# Tuning a minibinder against the bS18 alanine N-acetyltransferase

The starting design was a 94-residue minibinder modelled against a bacterial [ribosomal protein bS18]-alanine N-acetyltransferase.

Target sequence: MTMRTATPADLDAIMAIENASFPSDAWSSESMAAELATPYSHYLVDEEDGAVIGYAGLRSIRGNADADIQTIALAESRRGEGRGRAMLRALLAEASARGAREVFLEVRVDNPSAEGLYRSEGFEEIGRRPRYYQPDDVDAIVMKVKL

Starting binder: SYYYGPEVRDSDLQIFGFLRRILQKIKDDPENANRFDIEDIRLLLIDAIKVMNEKQTQKLIKIQNGFTTEEMKKLAKFFLKELEKEREKVAAAD

This is the structural model for those sequences.
């Protein structure tokens, strides 16, 4: 078993993956630490043999019918093994437990692998945010799924 | 290489978008102030205030001391106006 709730002690390991995965637009350590500490967020790590190899996060205000997936990332060597789908499903289960009926996310238009995963789990495109990702100047696709 | 991310930009910008959506739901249907967990809303507002302008900071004391459901409705209206002003300034700049 590899998935568990993230704790503040995971910050450095999470940031190593974040900086490697998003070199031009990574979150700051301060922003990530805040996400890990707040009750309206829920973060998971994928841990194997004491090493964090992935993380994922949800924002869900309890009593709100909508929730937002903030990020899902894996160490590059561990991608393509169904771990992203497992983390996605765990976040959807937590959103449902908090009372959400719909879950939203934003994904880059130049990331068809991620878009494909989300569509296979029932997500549908509902809009786009032009030039959302900077400095790369890439559109975001806004997607949602009904639980 | 590829990754599975939704790729939300820096949480400061995402916090404003998230806050706007939550507050708009309260404005559009005031009964949401009774449905949403008030502590979650308070913590979200505190996080957002850390990156807001000085005028918005004047609400900080009230949020830090806690608030009622009725105050949540008033705060939602106030912050929606402030967030709209920020959006208009960005659009007017370019």
């Amino acid at each position: 078993m590899t998935m568990r709730t993230a704790t503040p002690a995971d910050l450095d390991a999470i940031m190593a993956i974040e900086n490697a995965s998003f070199p031009s637009d990574a979150w700051s350590s301060e922003s990530m630490a805040a996400e890990l500490a707040t009750p309206y967020s829920h973060y998971l790590v994928d841990e194997e043999d004491g090493a964090v190899i992935g993380y994922a996060g949800l924002r869900s205000i309890r009593g709100n019918a909508d929730a937002d997936i903030q990020t899902i990332a894996l160490a590059e060597s561990r991608r393509g093994e169904g771990r992203g789908r497992a983390m996605l499903r765990a976040l959807l289960a937590e959103a449902s437990a908090r009372g959400a009926r719909e879950v939203f996310l934003e994904v880059r238009v130049d990331n068809p692998s991620a878009e494909g995963l989300y569509r296979s789990e029932g997500f549908e495109e509902i809009g786009r945010r032009p030039r959302y990702y900077q400095p790369d100047d890439v559109d975001a696709i806004v997607m949602k799924v009904k639980l | 290489s590829y990754y599975y991310g939704p790729e939300v930009r820096d949480s400061d910008l995402q916090i404003f978008g998230f806050l706007r959506r939550i507050l708009q739901k309260i404005k559009d249907d005031p009964e949401n102030a009774n449905r949403f967990d008030i502590e979650d809303i308070r913590l979200l507002l505190i996080d957002a205030i850390k990156v807001m302008n000085e005028k918005q900071t004047q609400k900080l004391i009230k949020i830090q001391n806690g608030f009622t459901t009725e105050e949540m409705k008033k705060l939602a209206k106030f912050f929606l106006k402030e967030l709209e002003k920020e959006r208009e300034k960005v659009a007017a700049a370019d």

The binder's N-terminal loop lay against target Y133, and its first helix crossed the strands bearing target R59, I61, D68 and Q70. A later loop and the third helix covered target P39, Y40 and the stretch from I61 to N64. All structures and outcomes described here were computed, and none was measured in an experiment.

## 1. F18->R

Binder F18, in the first helix, rested against target Y40, R59, I61 and D68. With arginine in its place, the mutant ranked far lower than the starting design, which remained the current lead. No reliable bound arrangement emerged. Arginine probably could not replace the ring's nonpolar packing, and it would have brought positive charge close to target R59.

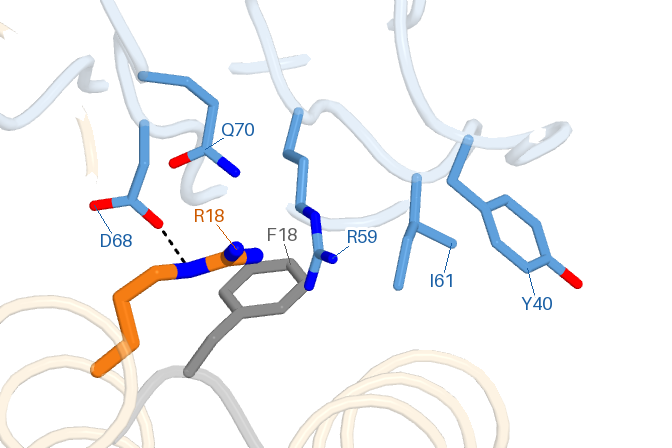
F18->R beside target Y40, R59, I61 and D68, with the old side chain gray, the new one orange and target residues blue. Dashes in these pictures mark polar contacts in a single prediction; a bond that most other predictions lack is treated as absent in the text.

## 2. V8->S

V8, in the binder's N-terminal loop, only grazed target W27, Q70, E106, Y132 and Y133. Serine was predicted to improve binding, and this mutant became the current lead.

The binder shifted, and its S8 backbone hydrogen-bonded to target Y132. Binder Y3 now met target F104, the backbones of binder G5 and P6 bonded to target R129, and binder R21 no longer sat near that arginine's like charge. Replacing a branched, nonpolar residue with a polar one may have let the whole loop settle better.

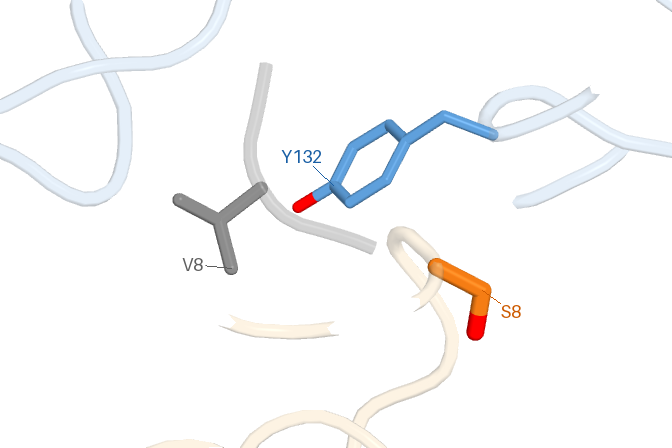
V8->S near target Y132, with the old binder laid onto the new pose.

## 3. R9->Y

Binder R9 formed a salt bridge with target E18, lay against F22, Y132 and Y133, and made hydrogen bonds involving target D25, W27 and Y132. Computed binding went down with tyrosine, so arginine stayed. In a shifted pose, the new ring touched only target Y132, and the loop lost its hold on target F104 and R129. Arginine's reach and charge likely anchored the loop.

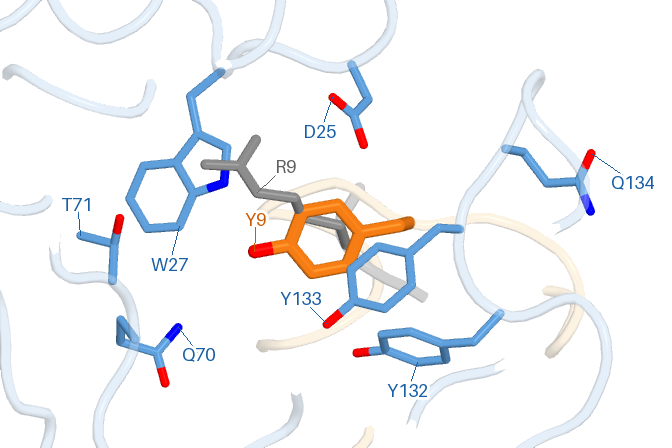
R9->Y among target D25, W27, Y132 and Y133.

## 4. G5->Y

Binder G5 hydrogen-bonded through its backbone to target R129. The tyrosine mutant ranked about level with the current lead and was not kept. The backbone bond, which needs no particular side chain, survived. Binder R9 gained a hydrogen bond to target T71, perhaps offsetting the lost contacts of binder Y3 with target F104 and binder S8 with target Y132.

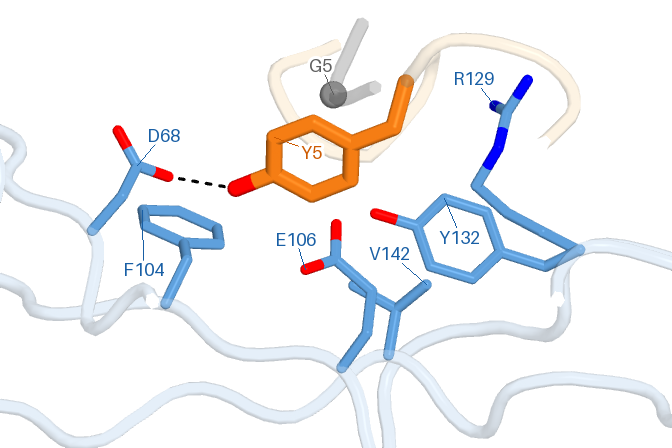
G5->Y near target F104, E106, R129 and Y132.

## 5. L43->A

L43, in the binder's third helix, leaned on target P39 and Y40. The alanine mutant ranked higher and became the current lead, carrying V8->S with it. Alanine touched the same residues, while binder D47 gained packing against target Y40. Leucine's branched tip may have hindered the fit of the helix, although the contacts changed little.

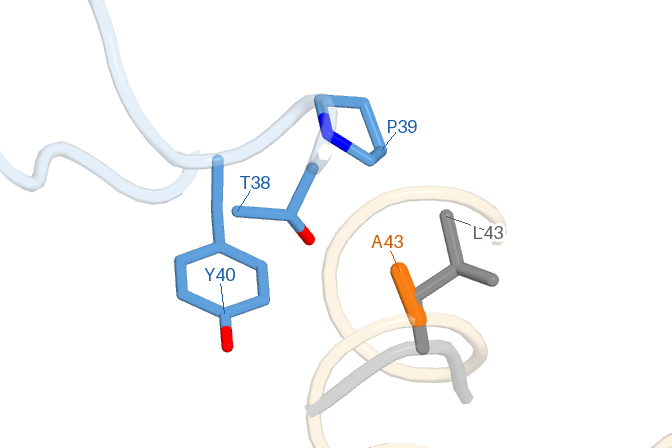
L43->A beside target T38, P39 and Y40.

## 6. P6->K/L19->A/R21->E

Binder P6 brushed target R129 and Y132. In the binder's first helix, L19 had no lasting target contact and R21 formed a salt bridge with target D68. Together, the substitutions were predicted to be harmless but brought no gain, and the current lead stood.

Binder K6 made salt bridges with target D68 and E106, whereas binder E21 faced the like charge of target D66. A favorable and an unfavorable charge change may have cancelled on this acidic surface, but neither was tested alone.

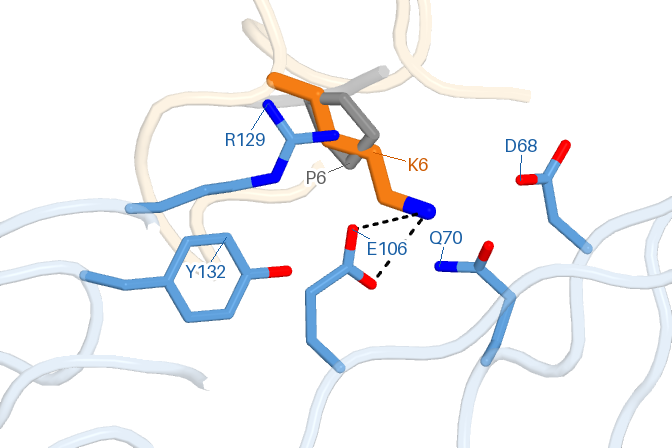
P6->K among target D68, E106, R129 and Y132.

## 7. S11->P

S11, early in the binder's first helix, touched target W27 and hydrogen-bonded to target S31. Proline left computed binding essentially unchanged, and the current lead kept serine. The ring rested on both target residues without the hydrogen bond. Proline is often tolerated in a helix's first turn, and its packing may have made up for the lost bond.

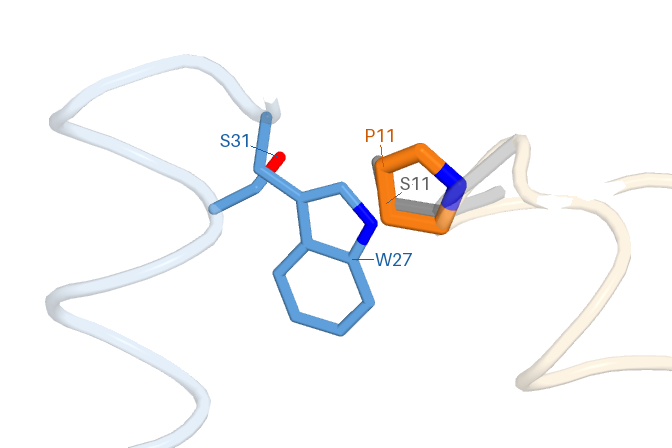
S11->P beside target W27 and S31.

## 8. D40->F

D40, in the binder's third helix, sat against target Y40 and I61 and held target R62 through a salt bridge and a hydrogen bond to its backbone. Phenylalanine was predicted to impair binding severely and was dropped. The mutant could not be placed on the target with confidence. A bulky ring can supply neither polar interaction, and it probably crowded the site as well.

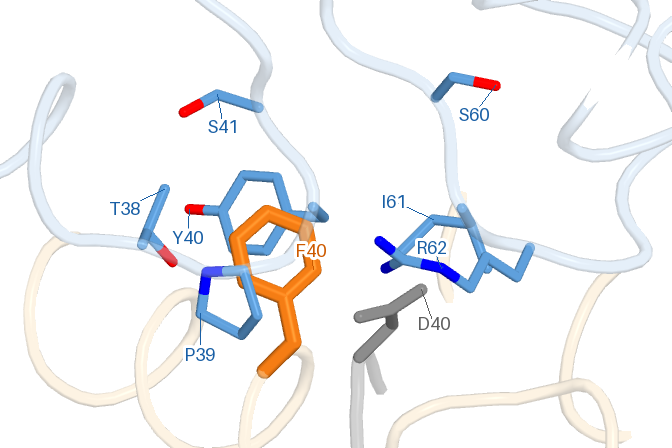
D40->F laid onto the earlier design's pose, near target P39, Y40, I61 and R62.

## 9. D47->S

Farther along that helix, binder D47 hydrogen-bonded to target T38 and Y40 and also packed against the tyrosine. Serine made no appreciable difference to the ranking and was not adopted. It retained the hydrogen bond to target Y40, suggesting that a small polar group was enough here.

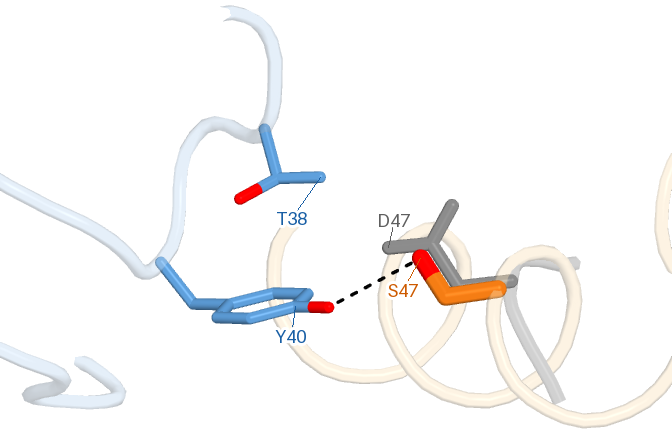
D47->S beside target T38 and Y40.

## 10. S11->L/F36->Y/D40->Q

Binder S11 contacted target W27 and S31, the binder's loop residue F36 covered target I61, G63 and N64, and binder D40 paired with target R62. This mutant ranked lower than the current lead and was set aside.

The pose moved, with binder L11 meeting target W27 and E35. Binder Y36 no longer reached target I61, and binder Q40 bonded to the backbones of target P39 and R62 but lacked the salt bridge. Either loss could have contributed, and the combination cannot separate them.

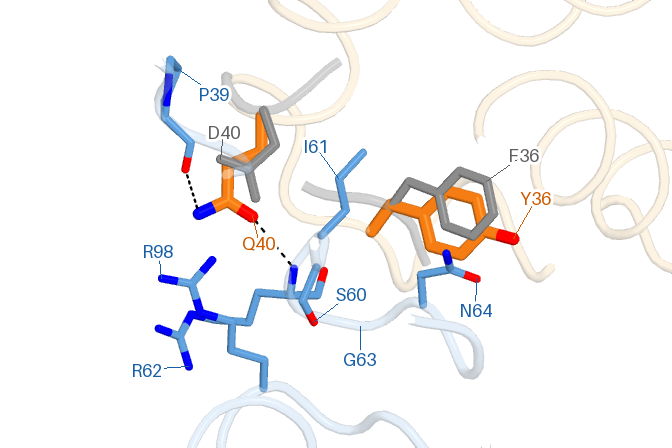
D40->Q and F36->Y near target P39, I61, R62, G63 and N64.

## 11. K25->N

From the first helix, binder K25 made a hydrogen bond to target N64 and a salt bridge with target D66. Asparagine was predicted to be harmful, so lysine stayed. The shorter, neutral side chain managed only a hydrogen bond to target D66. New packing of binder L44 on target I61 apparently did not repay the loss of the charge pair.

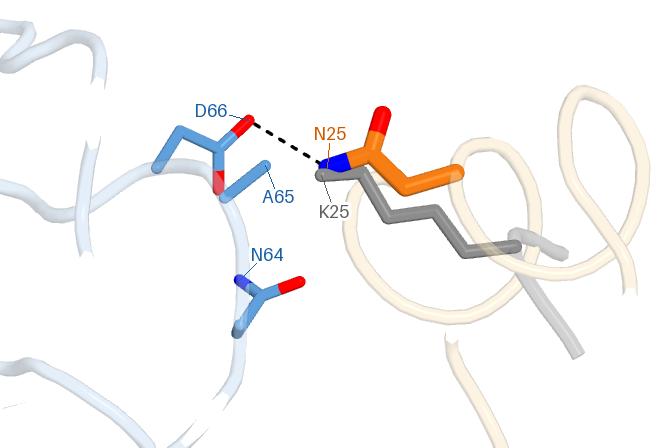
K25->N beside target N64, A65 and D66.

## 12. S8->Q

In the current lead, binder S8 made only light contact with target Y132. Computed binding held steady with glutamine, and serine was retained. The longer side chain reached target Q134. That both polar residues served suggests that the earlier gain over valine did not depend on serine specifically.

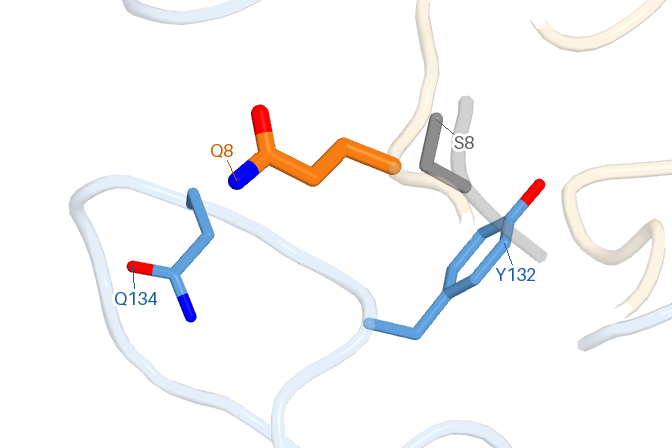
S8->Q near target Y132 and Q134.

## 13. S11->K/K25->F/D40->A

Binder S11 hydrogen-bonded to target S31, while binder K25 and D40 formed salt bridges with target D66 and R62, respectively. The combination was predicted to impair binding and was not carried forward.

Binder K11 scarcely reached target S31, F25 lay on target N64 and A65, and A40 touched target P39 and I61. Those salt bridges were gone, and in the shifted pose binder R9 lost target E18, F22 and D25. Although binder R21 picked up target D66, the lost charge pairs probably weighed more.

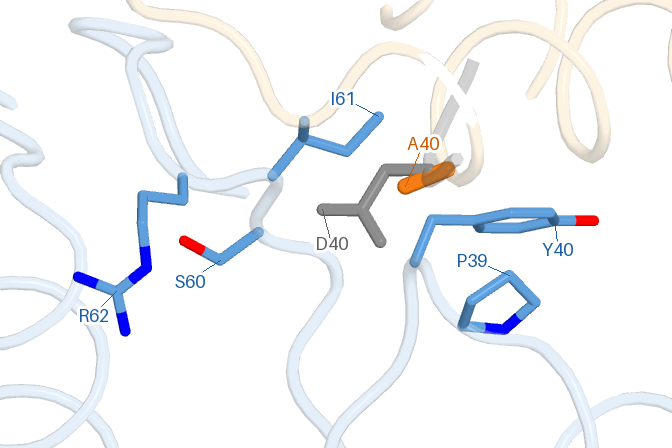
D40->A beside target P39, Y40, I61 and R62.

## 14. G5->Q/R9->Y/I15->E

Binder G5 bonded to target R129, binder R9 engaged target E18, F22, D25, W27 and Y133, and I15 in the binder's first helix skimmed target Y40 and R59. Computed binding fell, leaving the current lead in place.

Binder Q5 had no stable contact, Y9 touched only target Y132, and E15 approached the like charge of target E35. The pose shifted, and binder Q14 lost its hydrogen bonds to target Q70 and Y132. The result agreed with R9->Y alone, though the other substitutions may have contributed.

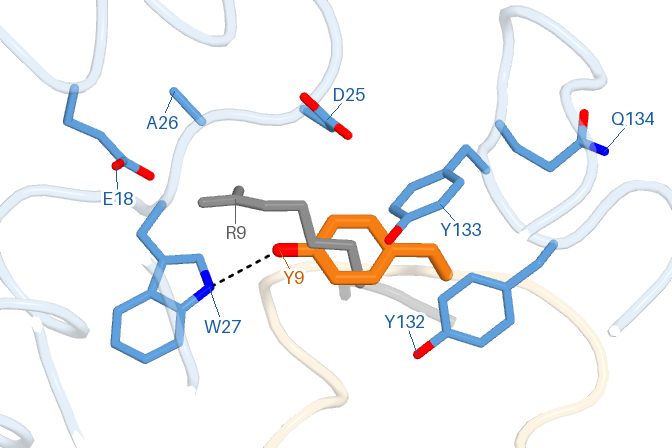
R9->Y among target E18, D25, W27, Y132 and Y133.

## 15. A43->E

Binder A43 sat against target P39 and Y40. Glutamate was predicted to be harmless, but without a gain it was not kept. It packed on the same residues. Small size was therefore unlikely to be the whole reason alanine had outranked leucine, and shape or polarity may also have mattered.

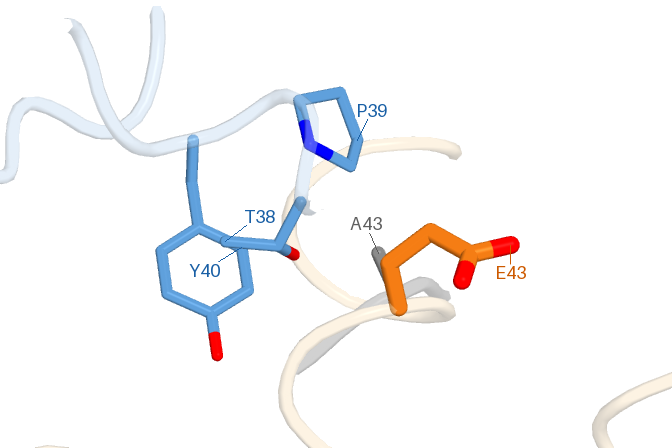
A43->E beside target T38, P39 and Y40.

## 16. I41->S

I41, in the binder's third helix, touched only target I61. With serine, computed binding dropped steeply, and the mutant was discarded. The prediction gave no dependable placement on the target. So modest a contact hardly explains the size of the loss. Isoleucine may have completed the nonpolar cluster around target I61 while also supporting the binder's own fold.

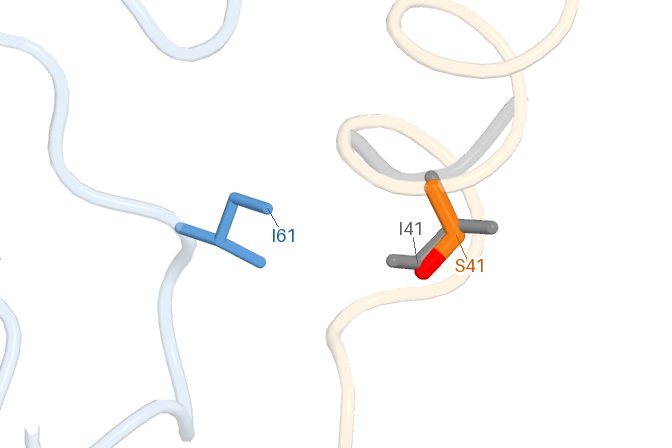
I41->S next to target I61.

## 17. P6->A/E7->Q/A43->K

Binder P6 and E7 both lay at the fringe of target R129 and Y132, while binder A43 rested on target P39 and Y40. The mutant ranked lower, and the current lead was unchanged.

The new loop residues still made only glancing contacts, and binder K43 kept alanine's partners. However, the pose shifted and binder R9 let go of target E18, F22 and D25. Disturbing that anchor was a plausible cause, though it cannot be traced to one substitution.

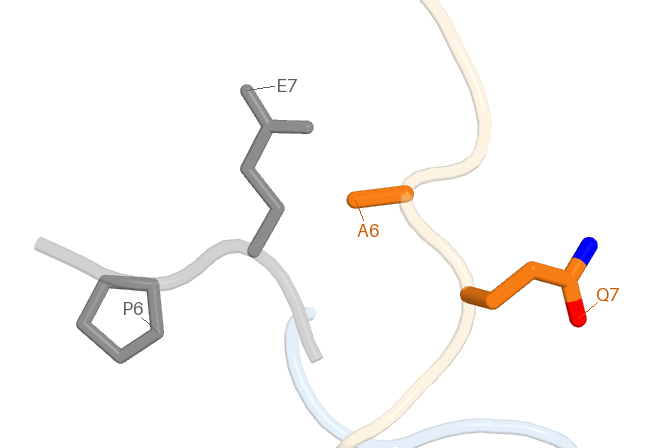
E7->Q and P6->A, with the old binder laid onto the new pose and no target residue close enough to draw.

## 18. S11->P/M72->E/D94->Q

Binder S11 contacted target W27 and S31. Neither M72, in the binder's fifth helix, nor its terminal D94 touched the target consistently. Together, the substitutions were predicted to be helpful, and the mutant became the current lead.

Binder P11 rested on target W27 and S31, and binder P6 gained packing against target Y132, while binder E72 and Q94 made no steady contact. Since S11->P alone had changed little, the other substitutions probably played a part, but the contacts do not show how.

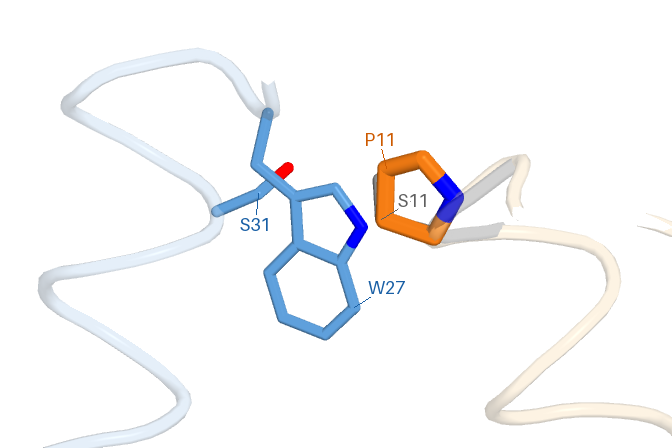
S11->P with target W27 and S31.

## The final design and what this target wants

Mutant 18 was the best design overall. It carried V8->S/S11->P/L43->A/M72->E/D94->Q and ranked far higher than the start.

Final binder: SYYYGPESRDPDLQIFGFLRRILQKIKDDPENANRFDIEDIRALLIDAIKVMNEKQTQKLIKIQNGFTTEEEKKLAKFFLKELEKEREKVAAAQ

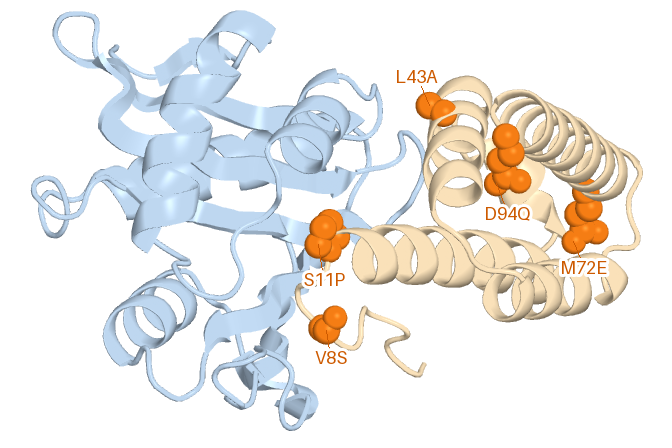
The final complex, with the target pale blue, the binder pale orange and side chains that differ from the start as orange spheres.

The predictions favor a nonpolar center over target Y40 and I61, with an aromatic residue at binder position 18 and an aliphatic one at 41. Around it, they favor matched charges: binder D40 against target R62, binder K25 against target D66, and binder R9 reaching target E18. They also favor a polar residue at binder position 8, in a loop whose backbone bonds to target R129 and Y132.

Other binder positions allowed more choice: glycine or tyrosine at 5, serine or proline at 11, alanine or glutamate at 43, and aspartate or serine at 47. The predictions argue most strongly against a positive charge at 18, a small polar residue at 41 and a bulky ring at 40, followed by giving up the long, positive side chains at 9 and 25.